# Antibody Fv design against a GCN5 family acetyltransferase from Actinomycetes

Target sequence: MLTVVPVDQASWADLQAIFGDRGDPARCRCQYFKDTPAEWRSGTAEERAERLRAQTADHATGLVAYLGGEPAGWCAVEPRTAYRRLLTSRLVWAGRDEDKADDGVWAVTCFVTRKGFRRQGVSTALAKAAGEFARERGARAVEGYPLVVEPGQKLAWPGELFVGTTGIFADAGFTEVSRPTARRVVMRLTC

Starting Fv, numbered sequentially along each chain: VH: EVKLDETGGGLVQPGRPMKLSCVASGFDFEEAWMNWVRQSPEKGLEWVAQILDPWYDSETYYSDSVKGRFTISRDDSKSSVYLQMNNLRVEDMGIYYCTGTLGDFVYWGQGTSVTVSS VL: DVVMTQTPLSLPVSLGDQASISCRSSQSIEDFFFDSNLRWYLQKPGQSPKVLIYKASNRDSGVPDRFSGSGSGTDFTLKISRVEAEDLGVYFCSQHYDFPITFGGGTKLEIK

A model of the two together, with the target as the first chain:
Amino acid sequence: MLTVVPVDQASWADLQAIFGDRGDPARCRCQYFKDTPAEWRSGTAEERAERLRAQTADHATGLVAYLGGEPAGWCAVEPRTAYRRLLTSRLVWAGRDEDKADDGVWAVTCFVTRKGFRRQGVSTALAKAAGEFARERGARAVEGYPLVVEPGQKLAWPGELFVGTTGIFADAGFTEVSRPTARRVVMRLTC
Amino acid sequence: EVKLDETGGGLVQPGRPMKLSCVASGFDFEEAWMNWVRQSPEKGLEWVAQILDPWYDSETYYSDSVKGRFTISRDDSKSSVYLQMNNLRVEDMGIYYCTGTLGDFVYWGQGTSVTVSS
Amino acid sequence: DVVMTQTPLSLPVSLGDQASISCRSSQSIEDFFFDSNLRWYLQKPGQSPKVLIYKASNRDSGVPDRFSGSGSGTDFTLKISRVEAEDLGVYFCSQHYDFPITFGGGTKLEIK
């Protein structure tokens, strides 16, 4: 039984169980899109964990998935304007004429599936719930920035998978609205 | 101080096996992705195999030229990475480097020589 | 496979000269963060390669500021502002974006 709740209805202990204490999730804590390049390079895993704790204590900045009562996954979802790195991204803005300050467009920027809970639909459930969550809070649209994983193409670093894949977002009802490169797309769900 | 110490190279006849070892120190080995890279005068630098950290279930990747013949493995309790090379060919000869990455940090060993000759 | 092409193959210089080495990839190696996954190495005679530059433009720890990397996407340049004797050797670029990981053929920096 797979359920998804806003993070303010989950414990910090459950969120820590999802991120773990080793590996890429523990080092990133989904802070990448909130950092400038300089802040990212100089920051520590401990500093990023403390920022995540403060952010999630302040308001629901993401969603937590439970599978069989166990914390299984996380996704970050906020207004697009909350993610400073996106303001300067060529990916987001290439060929698009939109107001960068528009709080009506939200973004799903980072998925973490707890080790031992992979390949059980957790990320797809989170992406679907992110659309509902954002709509309930007045969003006109939700975006994701997934990788295109084509037949026969191997992934050089699985860390890029934290943004999700086109399959996950397509299964969640998102459609492609921009393709600035062969492997990088913008997908959108209109609320 | 970071060190990557490769051992196990030497002379081997074609068709025979050889196992390389690399012992690491000075960085968090369990968080690192480890590789073998070889160098020959004819082909230059050539990536051979990669093994990821345990978060990614220590998943392995191989170049097409060695797939099915070579096996990379790691023992995190010994901070060690290995390359089992089966059915060696003359074109496999060269200097084999153990390399590691930890975030933006990149580490190389000094290499061990593999000579494949009848 | 992503082909990495270096030019020139040999670069004779006098000590104190500026040197410039080009590396081109057959396709973009820019990741979803817009970082180019390009490294530069120096291999001195009898030694293993040593990383100089990561992500196209960032100097590794202890690398002198006379080394600079630039470029993005497919076109990359390593510059040495004033060549010293310790800079002589073979320079390699590599991409770490797509499998298989691939290296340039090398550029030998040598005395005229």

All structures and binding outcomes here are computed predictions, and none comes from an experiment.

## Heavy-chain D to Y at position 57

Changing D to Y at heavy-chain position 57, in CDR-H2, is expected to reduce affinity. The original aspartate forms salt bridges with target K115 and R118, whereas the tyrosine candidate cannot be placed reliably on the target. A neutral ring is probably a poor substitute for a negative charge beside these basic residues. The starting design remains the parent sequence.

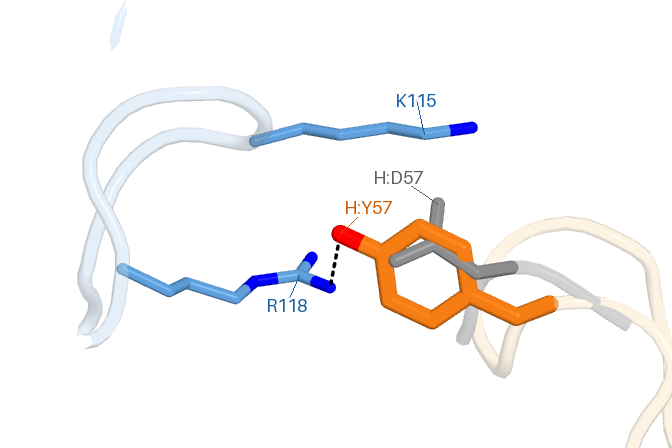
Heavy-chain D to Y at position 57 near target K115 and R118, with the old side chain in gray, the new one in orange and target residues in blue. Here and below, any dashes link polar atoms that lie close in one sampled model; the text follows the consensus of the predictions, so the two can differ.

## Heavy-chain W to Y at position 55

With W to Y at heavy-chain position 55, also in CDR-H2, the candidate is predicted to bind better. The tryptophan rests against target G23 and P25, and its backbone hydrogen-bonds to target R118. Tyrosine loses that bond but keeps the packing and extends it to target F162, while light-chain F99 loses contact with target K154. The smaller ring may fit this surface more closely while still offering a flat aromatic face. This candidate becomes the parent sequence.

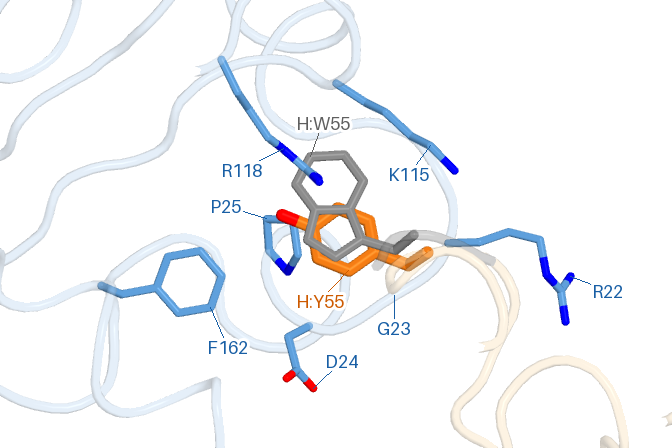
Heavy-chain W to Y at position 55, with target G23, P25, R118 and F162 among the residues drawn.

## Heavy-chain D to E at position 104, light-chain D to N at 98 and F to Y at 99

This candidate combines D to E at heavy-chain position 104 (CDR-H3) with D to N at light-chain position 98 and F to Y at 99 (both CDR-L3). It scores level with the parent sequence. Either acid at 104 only grazes target R41, and either ring at 99 lies against target L155 and A156. N98 trades the aspartate's salt bridge with target R183 for a faint contact with A156, and light-chain F34 loses contact with target S89. The salt bridge seems dispensable, although the mutations could offset one another. None is kept.

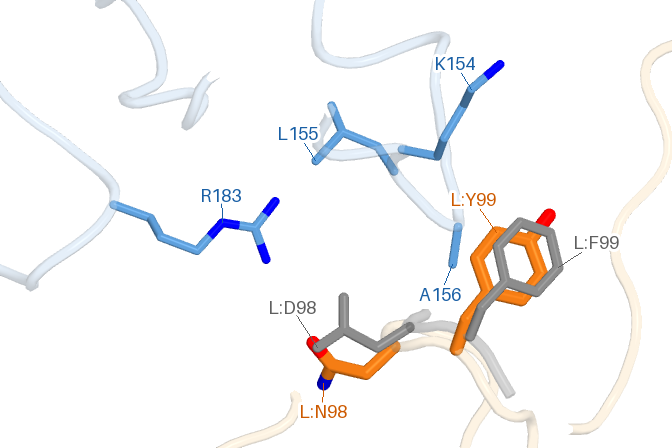
Light-chain F to Y at position 99 and D to N at 98, with target K154, L155, A156 and R183.

## Light-chain D to N at position 31

D to N at light-chain position 31, in CDR-L1, leaves predicted affinity about the same. The aspartate sits close to target E160, another negative charge. Asparagine removes that pairing and its backbone hydrogen-bonds to target R184, while light-chain H96 gains a backbone hydrogen bond to target W157. These seemingly favorable contacts do not explain the flat result, and the parent sequence keeps D31.

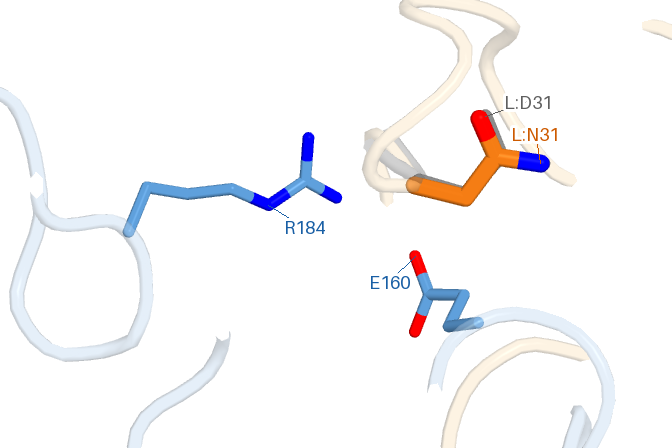
Light-chain D to N at position 31, beside target E160 and R184.

## Heavy-chain Y to R at position 56

The mutation Y to R at heavy-chain position 56, in CDR-H2, is predicted to destabilize the complex greatly. The tyrosine hydrogen-bonds to target D24 and lies against both D24 and P158. With arginine, the prediction settles on no dependable binding mode. Although arginine could in principle pair with D24, the site appears to need the ring's shape, and the mutation is dropped.

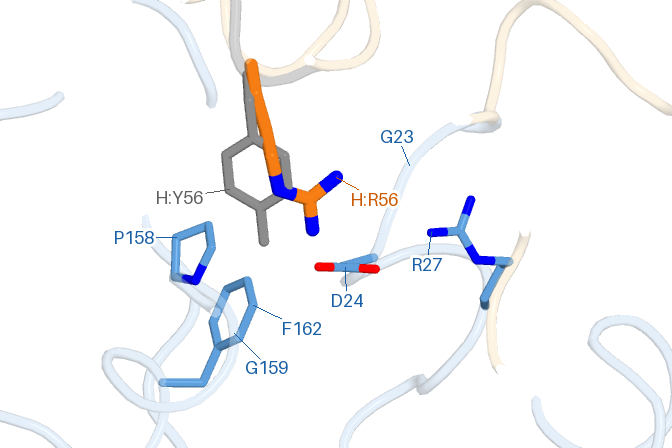
Heavy-chain Y to R at position 56, overlaid on the parent sequence's pose, with target D24, R27, P158 and neighboring residues.

## Heavy-chain E to Q at position 31

A candidate with E to Q at heavy-chain position 31, in CDR-H1, is a poorer predicted binder. The glutamate forms salt bridges with target R22 and R27. Glutamine still lies against R22 and keeps a hydrogen bond to the backbone of target G23, but it offers R27 only a neutral hydrogen bond. Because the two side chains are so similar in shape, the lost charge is the likely cause. E31 stays.

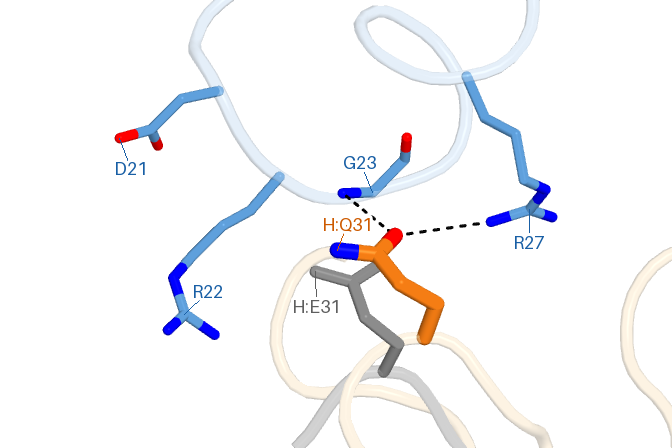
Heavy-chain E to Q at position 31, with target D21, R22, G23 and R27.

## Light-chain Y to T at position 97

Replacing Y with T at light-chain position 97, in CDR-L3, makes no clear difference to predicted binding. The tyrosine contacts target E160 and R183 and hydrogen-bonds to R183 and R184, while the short threonine merely brushes target A156 and W157. The contacts give no reason why this loss is tolerated. The parent sequence retains Y97.

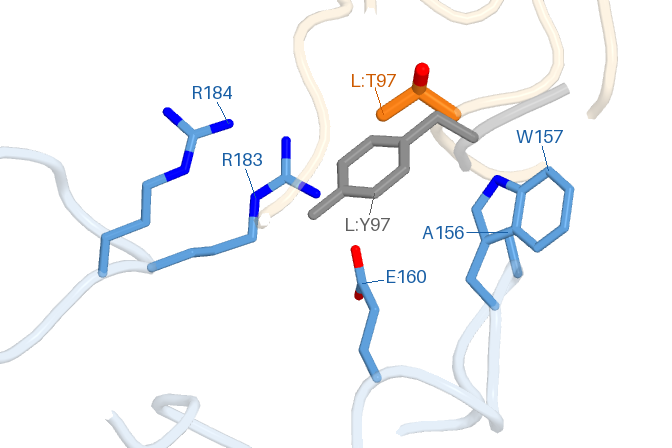
Light-chain Y to T at position 97, with target A156, W157, E160, R183 and R184.

## Heavy-chain L to E at position 52

With L to E at heavy-chain position 52, in CDR-H2, the candidate scores below the parent sequence. Both side chains make only marginal contact with target P158, so the contacts say little about why. One possibility is that a carboxylate is costly next to a nonpolar proline that offers it no partner. L52 is retained.

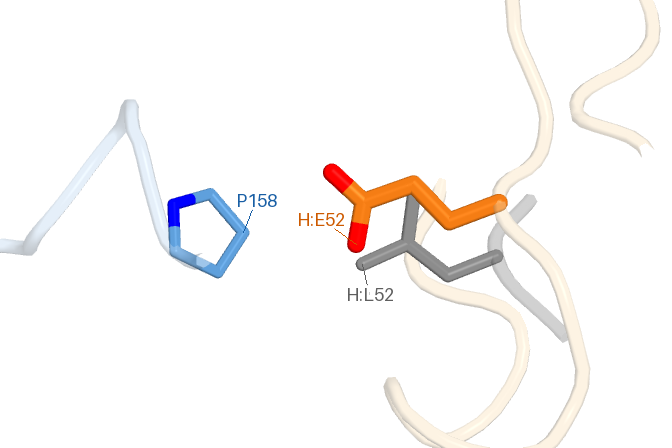
Heavy-chain L to E at position 52, next to target P158.

## Heavy-chain E to N at position 30, E to P at 59 and D to Y at 104

Together, the heavy-chain mutations E to N at position 30 (CDR-H1), E to P at 59 (CDR-H2) and D to Y at 104 (CDR-H3) are expected to reduce affinity. E30 lies against target R22 and forms a salt bridge with it, whereas N30 hardly reaches it. P59 gives up a salt bridge with target K154 and finds no lasting contact. Y104 exchanges a slight contact with target R41 for a hydrogen bond to W40. The lost charge pairs or proline's backbone constraint could be responsible, but their effects cannot be separated. The parent sequence is unchanged.

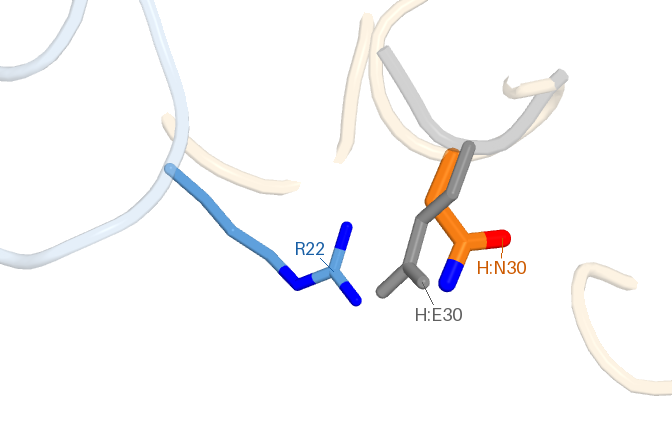
Heavy-chain E to N at position 30, beside target R22.

## Heavy-chain Y to R at position 55

The candidate carrying Y to R at heavy-chain position 55 is predicted to bind far worse. Tyrosine covers target G23, P25 and F162, while arginine leaves the Fv without a trustworthy placement. A flexible, charged side chain probably suits this nonpolar patch poorly, especially with target K115 and R118 nearby. The mutation is discarded.

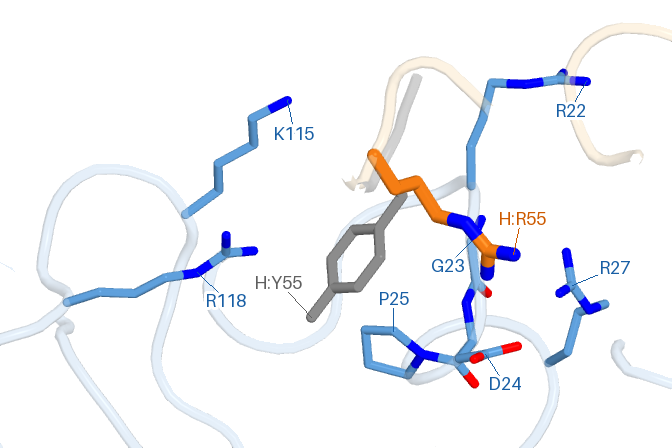
Heavy-chain Y to R at position 55, superimposed on the parent sequence's pose, with target G23, P25, K115, R118 and neighboring residues.

## Heavy-chain L to Y at position 52 and Y to H at 56, light-chain Y to R at 97

Combining L to Y at heavy-chain position 52, Y to H at heavy-chain position 56 and Y to R at light-chain position 97 gives a much poorer predicted binder. In the parent sequence, L52 skims target P158, Y56 engages target D24 and P158, and Y97 reaches target E160, R183 and R184. The candidate's position on the target is too uncertain to assign new contacts. Losing Y56 is a plausible cause, given the arginine result there, but so is crowding at 52 or repulsion between R97 and the target's arginines. None of these mutations carries forward.

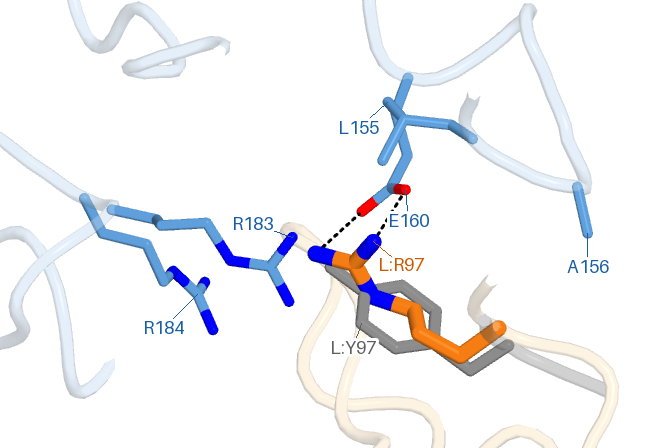
Light-chain Y to R at position 97, with target L155, A156, E160, R183 and R184.

## Heavy-chain Y to L at position 55

Y to L at heavy-chain position 55 is expected to reduce affinity sharply. The tyrosine's fit against target G23, P25 and F162 gives way to a complex with no well-defined arrangement. Leucine is nonpolar, so hydrophobicity alone seems insufficient. Taken with the tryptophan and arginine results, this suggests that the patch needs an aromatic ring. Y55 stays.

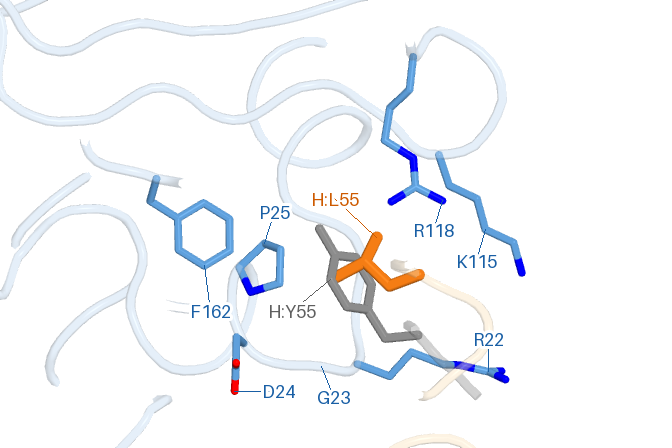
Heavy-chain Y to L at position 55, with target G23, P25, F162 and surrounding residues.

## Heavy-chain E to R at position 30, light-chain D to Y at 98 and F to L at 99

A candidate with E to R at heavy-chain position 30, D to Y at light-chain position 98 and F to L at light-chain position 99 scores above the parent sequence.

In CDR-L3, Y98 gives up the salt bridge with target R183 and settles against target Q153 and L155. L99 keeps the phenylalanine's contact with target A156, loses the one with L155, and forms a backbone-to-backbone hydrogen bond with K154. Light-chain Y97 gains a similar bond with target A156 and contact with L155, and light-chain Q27 hydrogen-bonds to target Q153.

There are losses too. R30 still lies against target R22, but like charges now face each other where there was a salt bridge. Heavy-chain D28 and E31 also lose their salt bridges with R22, and light-chain F32 loses contact with target R184. The closer fit along the target's Q153 to A156 loop may outweigh these costs, though no single mutation can be credited. All three enter the parent sequence.

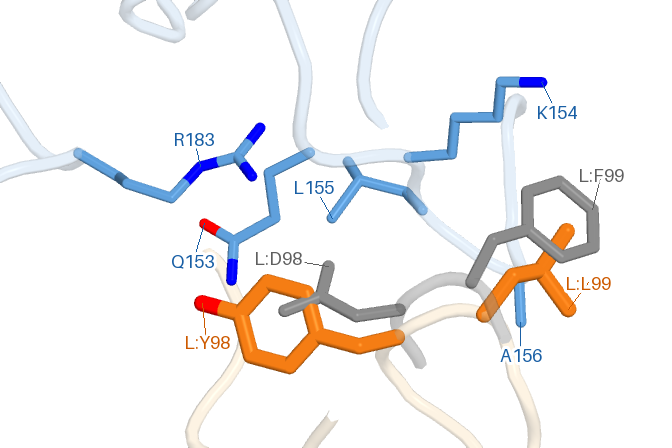
Light-chain D to Y at position 98 and F to L at 99, with target Q153, K154, L155, A156 and R183.

## Heavy-chain W to F at position 33

Changing W to F at heavy-chain position 33, in CDR-H1, is predicted to stabilize the complex. The tryptophan contacts target A156, W157 and P158, and phenylalanine keeps W157 and P158. Elsewhere on the heavy chain, E31 regains its salt bridge with target R22, D57 gains one with target R118, and the Y55 backbone hydrogen-bonds to R118. The smaller ring may let both heavy-chain loops sit closer to their partners. This candidate becomes the parent sequence.

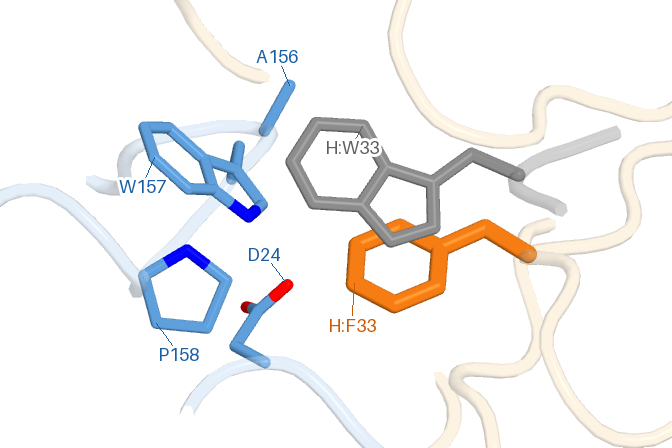
Heavy-chain W to F at position 33, with target D24, A156, W157 and P158.

## Heavy-chain D to E at position 57

With D to E at heavy-chain position 57, the candidate is predicted to bind about as well as the parent sequence. Aspartate forms salt bridges with target K115 and R118. The longer glutamate keeps the bridge to R118 and simply rests against K115, while heavy-chain Y55 gains packing against R118. Set beside the tyrosine result, this suggests that negative charge matters more here than exact length. D57 is retained.

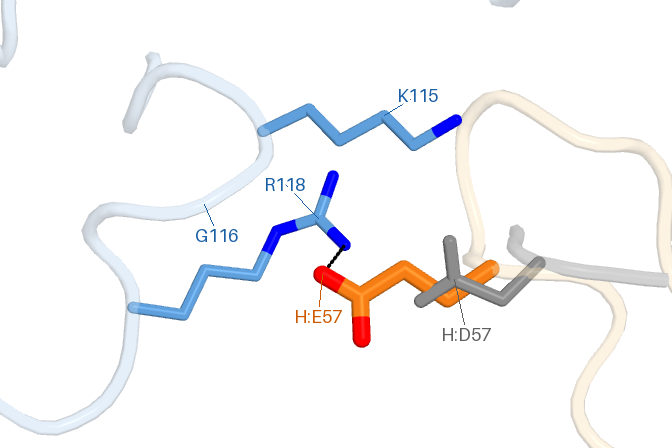
Heavy-chain D to E at position 57, with target K115, G116 and R118.

## Heavy-chain L to V at position 102

L to V at heavy-chain position 102, in CDR-H3, is expected to leave affinity essentially unchanged. Neither side chain holds a consistent contact with the target, which probably explains why the swap matters little. The parent sequence keeps L102.

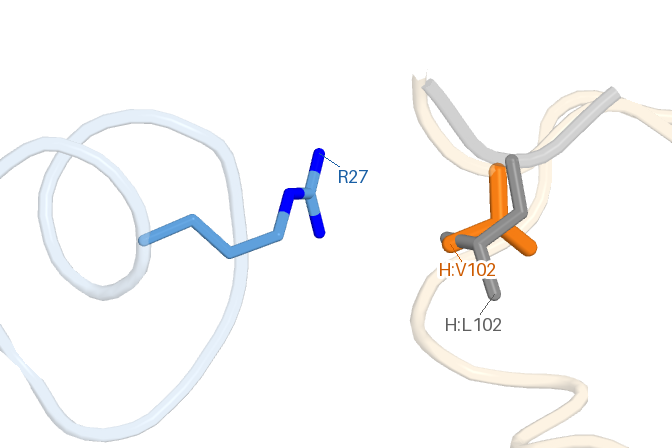
Heavy-chain L to V at position 102, with target R27.

## The resulting design

The best design is the candidate that introduced W to F at heavy-chain position 33. It also carries heavy-chain E to R at 30 and W to Y at 55, and light-chain D to Y at 98 and F to L at 99. It is predicted to bind far better than the starting design, and its interface is modelled with confidence.

Final sequence: VH: EVKLDETGGGLVQPGRPMKLSCVASGFDFREAFMNWVRQSPEKGLEWVAQILDPYYDSETYYSDSVKGRFTISRDDSKSSVYLQMNNLRVEDMGIYYCTGTLGDFVYWGQGTSVTVSS VL: DVVMTQTPLSLPVSLGDQASISCRSSQSIEDFFFDSNLRWYLQKPGQSPKVLIYKASNRDSGVPDRFSGSGSGTDFTLKISRVEAEDLGVYFCSQHYYLPITFGGGTKLEIK

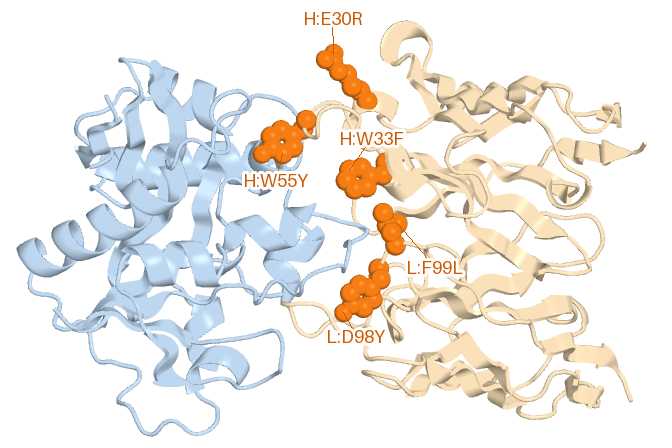
The whole final complex, with the target in pale blue, the binder in pale orange and side chains that differ from the start as orange spheres.

## What the predictions favor against this target

The predictions favor aromatic heavy-chain residues over the target's G23 to P25 and W157 to F162 segments. Tyrosine is preferred to tryptophan at position 55, and phenylalanine to tryptophan at 33. Y56 is worth keeping against target D24 and P158. Around these rings, the predictions favor acids at heavy-chain position 31, facing target R22 and R27, and at 57, facing target K115 and R118.

On the light chain, Y98 and L99 go with close packing and backbone pairing along target Q153 to A156, though they are favored only as a set with heavy-chain R30. Light-chain F32, F33 and F34 cover a surface that includes target Y32, F33, R90, L91, V163 and R184. No candidate mutates them, so their importance is inferred from contacts alone. Light-chain N31, light-chain T97 and heavy-chain V102 are each tolerated without predicted benefit.

The changes to avoid on the heavy chain are arginine or leucine at 55, arginine at 56, glutamate at 52, and loss of the negative charge at 31 or 57.